# Editing a minibinder against an actinomycete YbaB/EbfC protein

The target, a YbaB/EbfC family DNA-binding protein from Actinomycetes: MVDVMGRTPEEFEEMLNAQIAEAERKAAAMNEFVATLESARVTGFDSRREVEVEVNQEGTMTRVSIDDEALEGSTSDLEEAIMEAYSDAGKNMSRFLREQGHRQFGGGDSAMGEFVDQISSRLEQLGR

The starting 64-residue binder: MEESSLEGLTIEEKIEKLSEIEALLSFVEITLSDPSIRSFFSSPSELLDFMREMGDIIEEVARQ

A model of the two together, with the target as the first chain:
Amino acid sequence: MVDVMGRTPEEFEEMLNAQIAEAERKAAAMNEFVATLESARVTGFDSRREVEVEVNQEGTMTRVSIDDEALEGSTSDLEEAIMEAYSDAGKNMSRFLREQGHRQFGGGDSAMGEFVDQISSRLEQLGR
Amino acid sequence: MEESSLEGLTIEEKIEKLSEIEALLSFVEITLSDPSIRSFFSSPSELLDFMREMGDIIEEVARQ
Repeated sequence: MVDVMGRTPEEFEEMLNAQIAEAERKAAAMNEFVATLESARVTGFDSRREVEVEVNQEGTMTRVSIDDEALEGSTSDLEEAIMEAYSDAGKNMSRFLREQGHRQFGGGDSAMGEFVDQISSRLEQLGR
Repeated sequence: MEESSLEGLTIEEKIEKLSEIEALLSFVEITLSDPSIRSFFSSPSELLDFMREMGDIIEEVARQ
């Protein structure tokens, strides 16, 4: 027996099973993406690469490393190097998040794309 | 040996399961894309937590 669309009960159930599996795959992809973002750590440097700053996906500064060479200038020079490294870390994290969002969802999911864009735009403003 | 996923479900039960999962996924998509709903979240971290919780719920529904 076939339905009005020409499908047997067995073909309909197989299509239904496939749709459920696809929905499960979407949930798994979303969870993997969230885990990636929550664990992400990315660094940036000042132009002289004497200060290194690490940030997470929220733009929290999780680590700072200052080479001895950075101490040879004024305190104002060091302050500027720190802010420059933080800004660079934010831009690097933004690039990482955009790359991960594109890899996981391609260009087809506008809701996820908008979410990634919002986070990334904020990260591009760090240290400014 | 577990009763898992789709084994032992009637077609009607599978339709209900699919409808439930799709409603949850749609709720996530609407939350991420609707500025007025999104305004209830204080930070991107709260949205990530929401997404993780919803994903876990969907996976649990799928296992029923």

The site was mostly helical. Binder helices 1 and 2 lay against the target stretch from F12 to A23, and helix 2 continued to target M30, A111 and F115. Helix 3 reached target Q118. Helix 4 ran from target I119 and the Q57/E58 loop, across a hydrophobic patch formed by M30, V34, L37, M112 and F115, to target E24.

All structures were computed, and each change in binding reflects how a structure prediction model rated that variant's interface, with nothing measured. Each trial built on the best design up to that point, called the current lead.

## Trial 1: L6K and P44D

With L6K and P44D, predicted binding was essentially unaffected. In helix 1, K6 gave up the leucine's packing on target N17 and I20. In helix 4, D44 stayed against target I119 and added a salt bridge to target R122, while binder K17 paired with target E24. The new charge pairs may have offset the lost packing. The starting design remained the current lead.

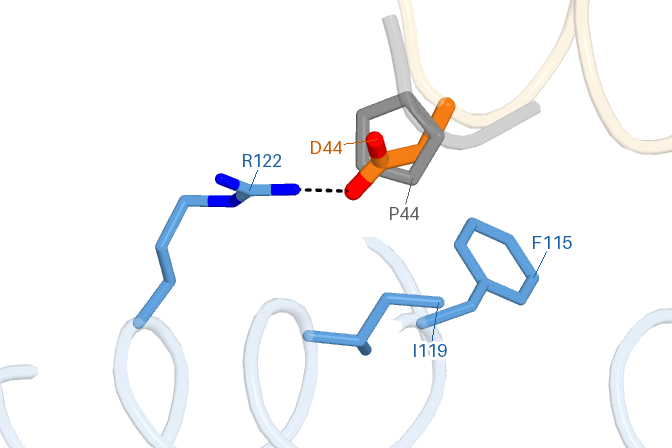
P44D beside target F115, I119 and R122, with the old side chain in gray, the new one in orange and target residues in blue. Each close-up shows one of several predicted models, with close polar atoms joined by dashes; a bond that most other predictions lack is treated as absent in the text.

## Trial 2: L18A and A62L

The predicted effect of L18A and A62L was unfavorable, and both were dropped. L18 in helix 2 had covered target L16, Q19 and I20, whereas alanine reached only I20. The larger L62 in helix 4 found no partner beyond target E24. Lost hydrophobic coverage at 18 was a plausible cause, though neither edit was tested alone.

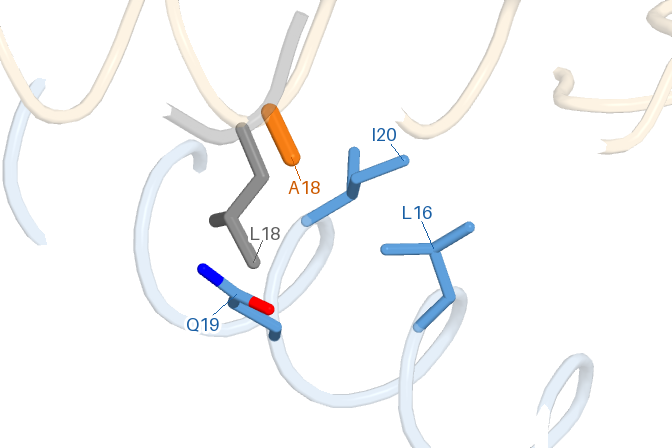
L18A with target L16, Q19 and I20.

## Trial 3: L32W and S33K

With L32W and S33K in helix 2, the binder was predicted to underperform the current lead. W32 added target M112 to the leucine's A111 and F115, while K33, like the serine, only grazed the target. However, binder L48 lost target V34 and F115, and binder R38 traded its hydrogen bond to target Q118 for a salt bridge to E114. The bulky indole may have disturbed neighboring packing. Neither edit was kept.

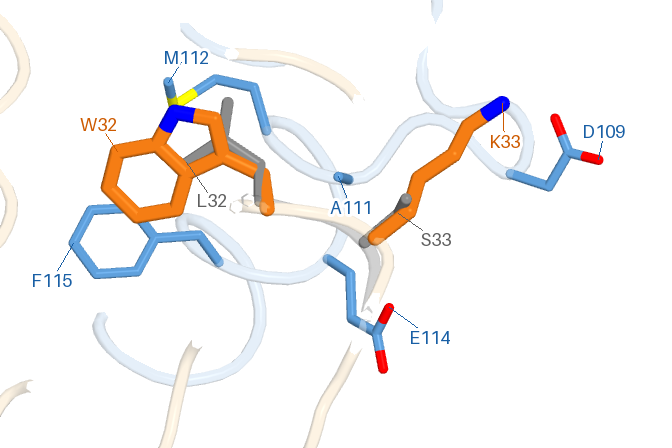
L32W and S33K with target D109, A111, M112, E114 and F115.

## Trial 4: I11N and R38F

The I11N and R38F mutant was predicted to have lower affinity and was discarded. In helix 2, N11 touched target F12 and L16 instead of F12 and E13, putting a polar amide against hydrophobic side chains. In helix 3, F38 lay against target Q118 and R122 but could not replace the arginine's hydrogen bond to Q118. Either mismatch could have contributed.

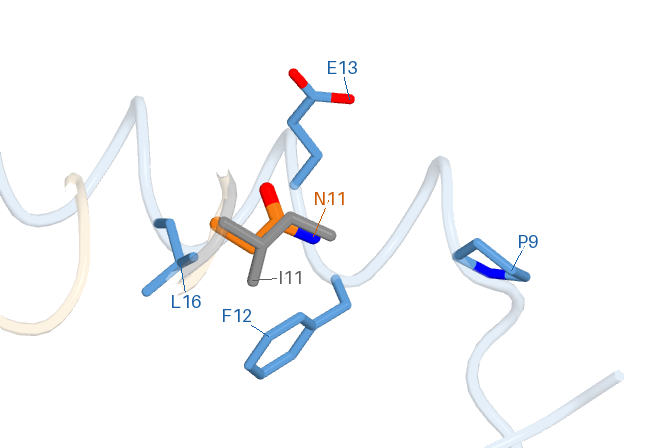
I11N with target P9, F12, E13 and L16.

## Trial 5: L48I and R52Y

Compared with the current lead, L48I and R52Y in helix 4 produced looser predicted binding. I48 held target L37 and Q57 but lost V34 and F115, suggesting that its branched shape fitted the patch less well. Y52 rested on target V34 and E38, but lacked the charge for the arginine's salt bridge to E38. Both were dropped.

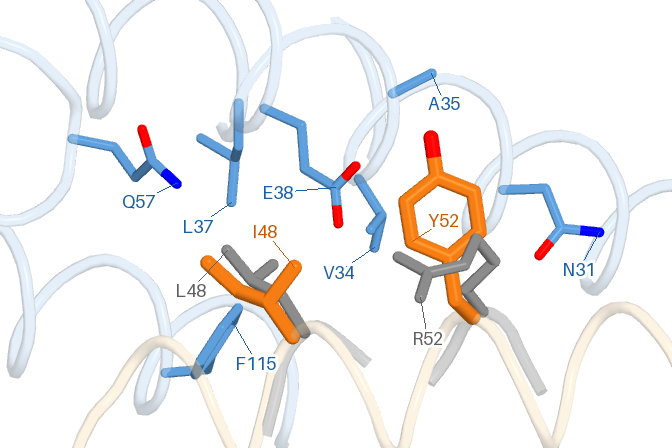
L48I and R52Y with target N31, V34, A35, L37, E38, Q57 and F115.

## Trial 6: I11A and D56Y

For I11A and D56Y, predicted binding stayed about the same. A11 lost the packing on target F12 and E13 and only brushed L16, so a large side chain seemed dispensable there. In helix 4, D56 had scarcely met target N31, and tyrosine found no stable partner. The current lead stood.

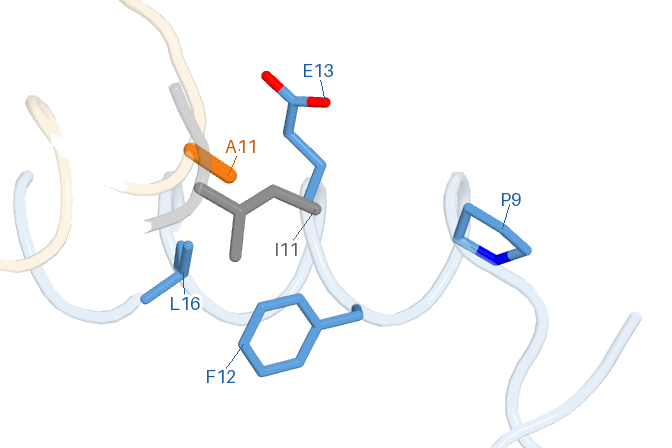
I11A with target P9, F12, E13 and L16.

## Trial 7: I15V and E59K

The modelled effect of I15V and E59K was neutral, and neither was adopted. V15 in helix 2 preserved the isoleucine's hydrophobic contacts with target F12 and L16. K59 in helix 4 lost the glutamate's hydrogen bond to target N31, which suggested that this bond contributed little.

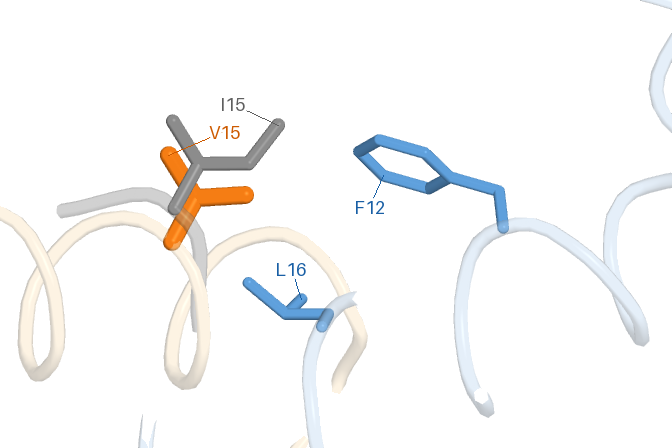
I15V with target F12 and L16.

## Trial 8: K17S and D49N

With K17S and D49N, the binder was expected to bind less well than the current lead, so both were dropped. N49 in helix 4 removed a negative charge near target E38, which would normally help, and K17 in helix 2 had only skimmed target I20 before serine lost touch. These contacts explained little, although binder K14 and L18 also slipped off target L16.

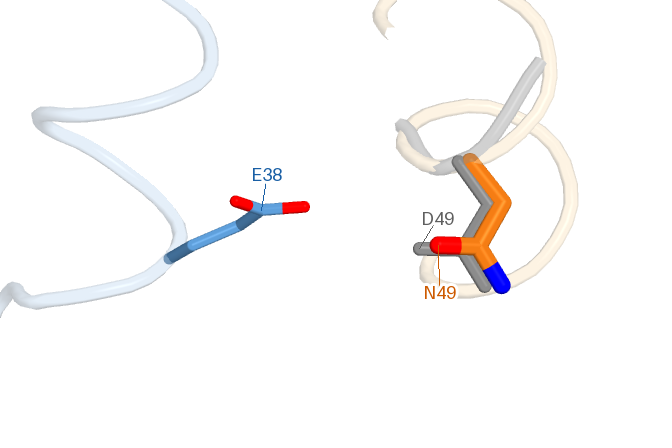
D49N with target E38.

## Trial 9: D56N and E59I

The D56N and E59I mutant was predicted to have higher affinity and became the current lead. N56 turned a glancing contact with target N31 into a hydrogen bond. I59 gave up its own bond to N31 and packed on target A27 and A28, whose small methyl groups suit a hydrophobic partner. Binder R63 also gained a salt bridge to target E24.

Helix 2 shed contacts with target L16, I20 and A23, but the helix 4 gains apparently outweighed that. The credit belonged to the pair, since neither edit was isolated.

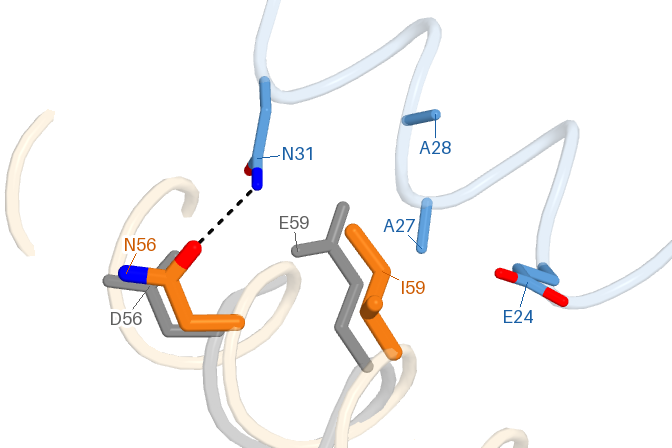
E59I and D56N with target E24, A27, A28 and N31.

## Trial 10: K14Q and R52Q

Relative to the new current lead, K14Q and R52Q gave weaker predicted binding. K14 in helix 2 had formed a salt bridge to target E13, hydrogen-bonded to N17 and packed on L16, while glutamine engaged only E13. Q52 kept target V34 but lost the bridge to E38. Removing positive partners from this acidic surface probably hurt, and neither edit was retained.

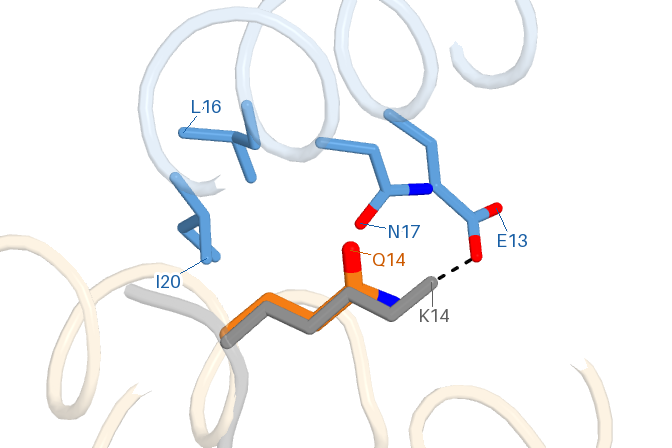
K14Q with target E13, L16, N17 and I20.

## Trial 11: S45E and R52A

Under S45E and R52A, predicted binding suffered badly, and both were rejected. S45 in helix 4 had hydrogen-bonded to the target loop at E58, and glutamate replaced those bonds with a like-charge encounter. A52 lost the bridge to target E38 and most contact with V34. Adding repulsion while removing attraction could account for the large drop.

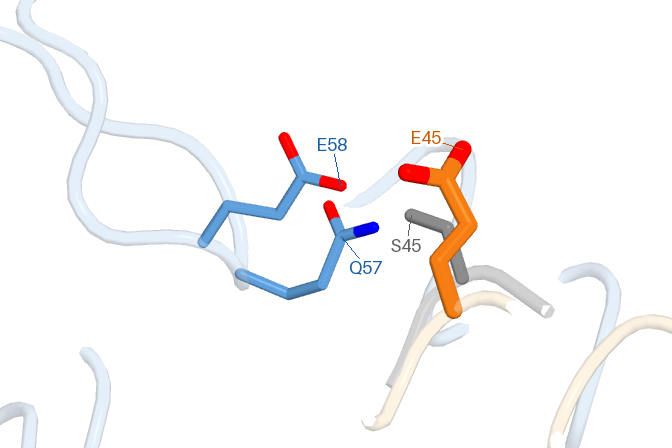
S45E with target Q57 and E58.

## Trial 12: S45G and R63N

The computed effect of S45G and R63N on binding was unfavorable, and the pair was dropped. G45 kept the backbone hydrogen bond to target E58 but lost the side-chain one, and glycine also tends to destabilize helices. At the far end of helix 4, N63 offered target E24 only a hydrogen bond in place of a salt bridge and packing. Either change could have been responsible.

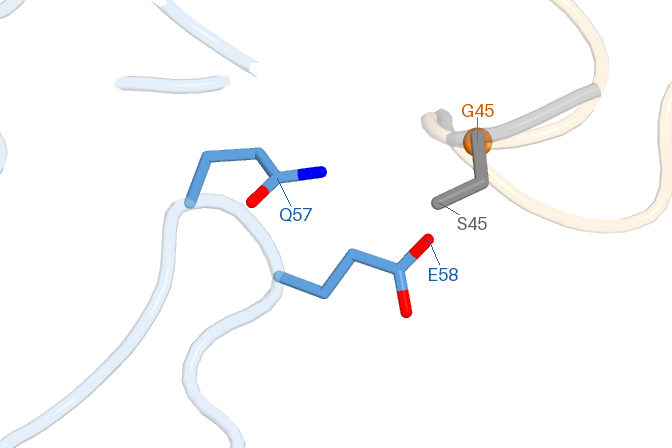
S45G with target Q57 and E58.

## Trial 13: R38M and R52P

With R38M and R52P, the binder was predicted to fall far short of the current lead, and both were discarded. M38 lost the hydrogen bond to target Q118, only grazing it and F115. P52 still touched target V34 but had no bridge to E38. Proline also lacks the backbone NH that a helix needs, so it may have strained helix 4.

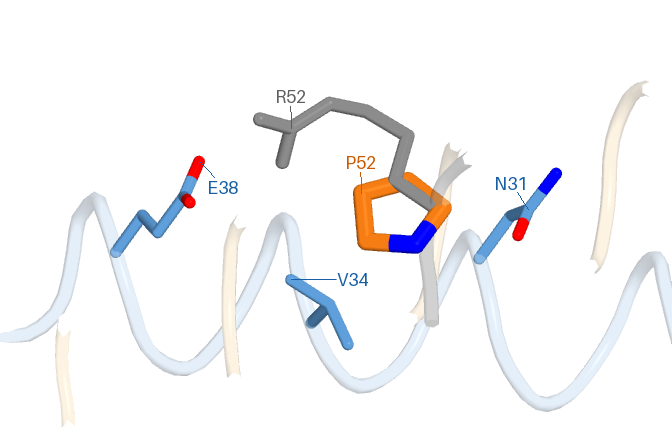
R52P with target N31, V34 and E38.

## Trial 14: P44F and M51F

The P44F and M51F mutant was predicted to be affinity-neutral and was not kept. The proline had touched target I119 and R122, whereas F44 spread across Q57, E58, F115 and I119, and binder S45 lost its bonds to target E58. In helix 4, F51 retained target M30 and F115 but lost V34 and M112, perhaps because a rigid ring follows the surface less well than methionine. Gains and losses may have cancelled.

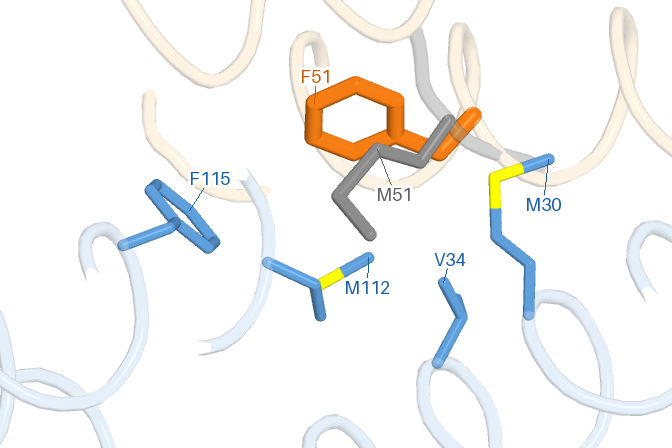
M51F with target M30, V34, M112 and F115.

## Trial 15: I58W and A62E

Against the current lead, I58W and A62E in helix 4 produced much looser predicted binding. W58 reached only target A27, just as the isoleucine had. E62 lost the alanine's close packing on target E24 and brought a negative charge near it. Binder N56 also lost its bond to target N31. Bulk and repulsion may have unseated this end of the helix, despite some gains along helix 2. Both edits were dropped.

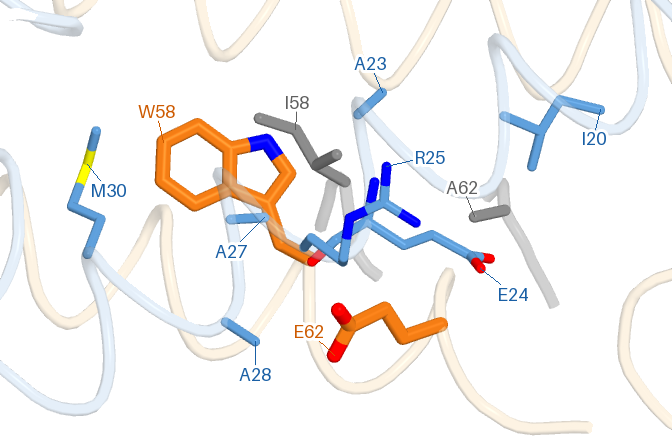
I58W and A62E with target I20, A23, E24, R25, A27, A28 and M30.

## Trial 16: E2V and P44L

With E2V and P44L, predicted binding improved, and this design became the current lead. E2 in helix 1 had no lasting contact, but valine packed on target I20, A21 and E24. L44 covered target Q57, E58, F115 and I119, as F44 had, this time with M51 intact. Binder S45 lost its side-chain bond to target E58 but kept the backbone one. Extra hydrophobic coverage was the likely benefit, though its split between the edits was unknown.

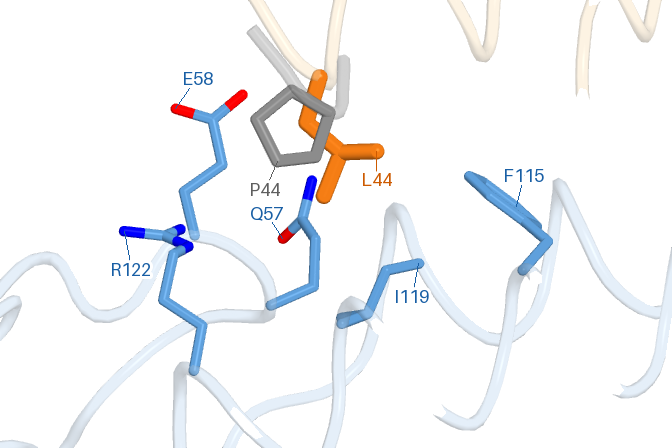
P44L with target Q57, E58, F115, I119 and R122.

## Trial 17: E22Q and S33T

The predicted effect of E22Q and S33T, both in helix 2, was neutral. Q22 remained at the fringe of target Q19, and threonine's extra methyl firmed up a faint contact with target A111. Meanwhile, binder V2 lost target I20 and A21, and binder R38 sat near the like-charged target R122. With no net gain, neither edit was adopted.

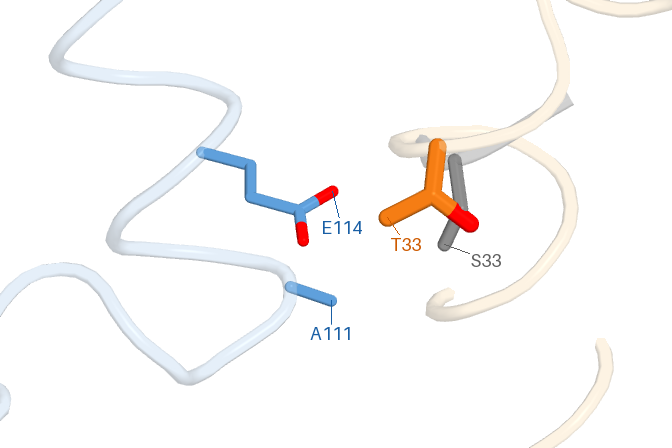
S33T with target A111 and E114.

## Trial 18: E3L and I11V

With E3L and I11V, the binder was predicted to match the current lead, which stayed in place. L3 in helix 1 gained packing on target N17 and A21, where glutamate had no steady partner. V11 preserved the contacts with target F12 and E13. The contacts did not explain why the added packing brought no benefit.

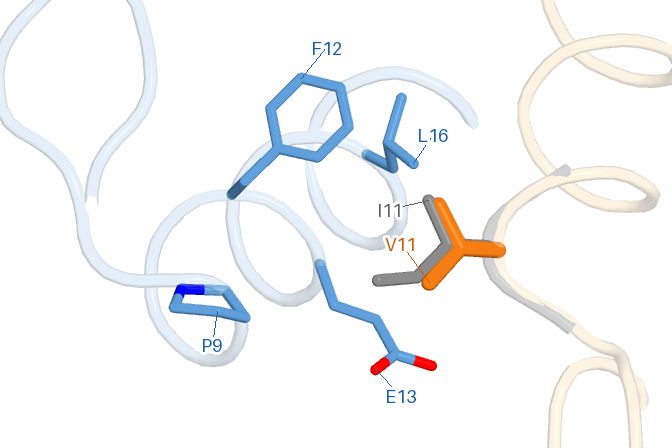
I11V with target P9, F12, E13 and L16.

## The final design

The best design overall came from trial 16: MVESSLEGLTIEEKIEKLSEIEALLSFVEITLSDPSIRSFFSSLSELLDFMREMGNIIIEVARQ

It carried E2V, P44L, D56N and E59I. Its predicted binding was far better than that of the start, and the model was confident in the interface.

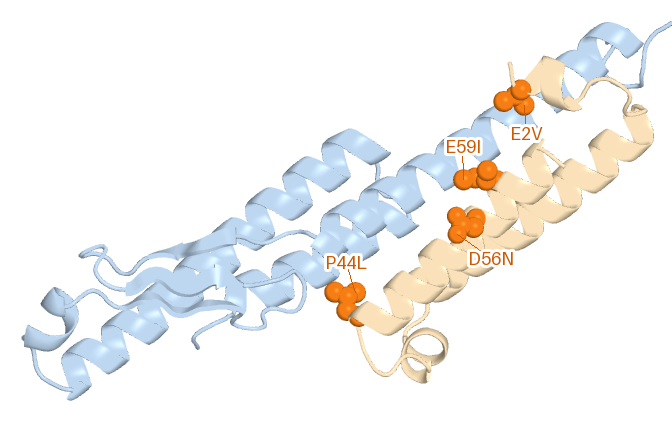
The whole final complex, with the target in pale blue, the binder in pale orange and the side chains that differ from the start as orange spheres.

## What this target wants from a binder

Because the edits came in pairs, preferences at single positions remain inferences. The predictions favored aliphatic side chains and methionine on the hydrophobic surfaces: binder L32, L47, L48 and M51 around target F115 and its patch, and binder L18 on target I20. They also favored extending that coverage with binder V2, L44 and I59. Binder positions 11 and 15 tolerated smaller nonpolar residues.

For the acidic residues, the predictions favored positive partners, with binder K14 at target E13, binder R52 at target E38 and binder R63 at target E24. Every pair that replaced R52 fared worse. Hydrogen bonds from binder R38 to target Q118, binder N56 to target N31 and binder S45 to target E58 completed the favored interface.

The predictions argued against acids at binder positions 45 and 62, tryptophan at 32 or 58, and proline or glycine within helix 4. At binder position 62, they favored keeping a small alanine against target E24.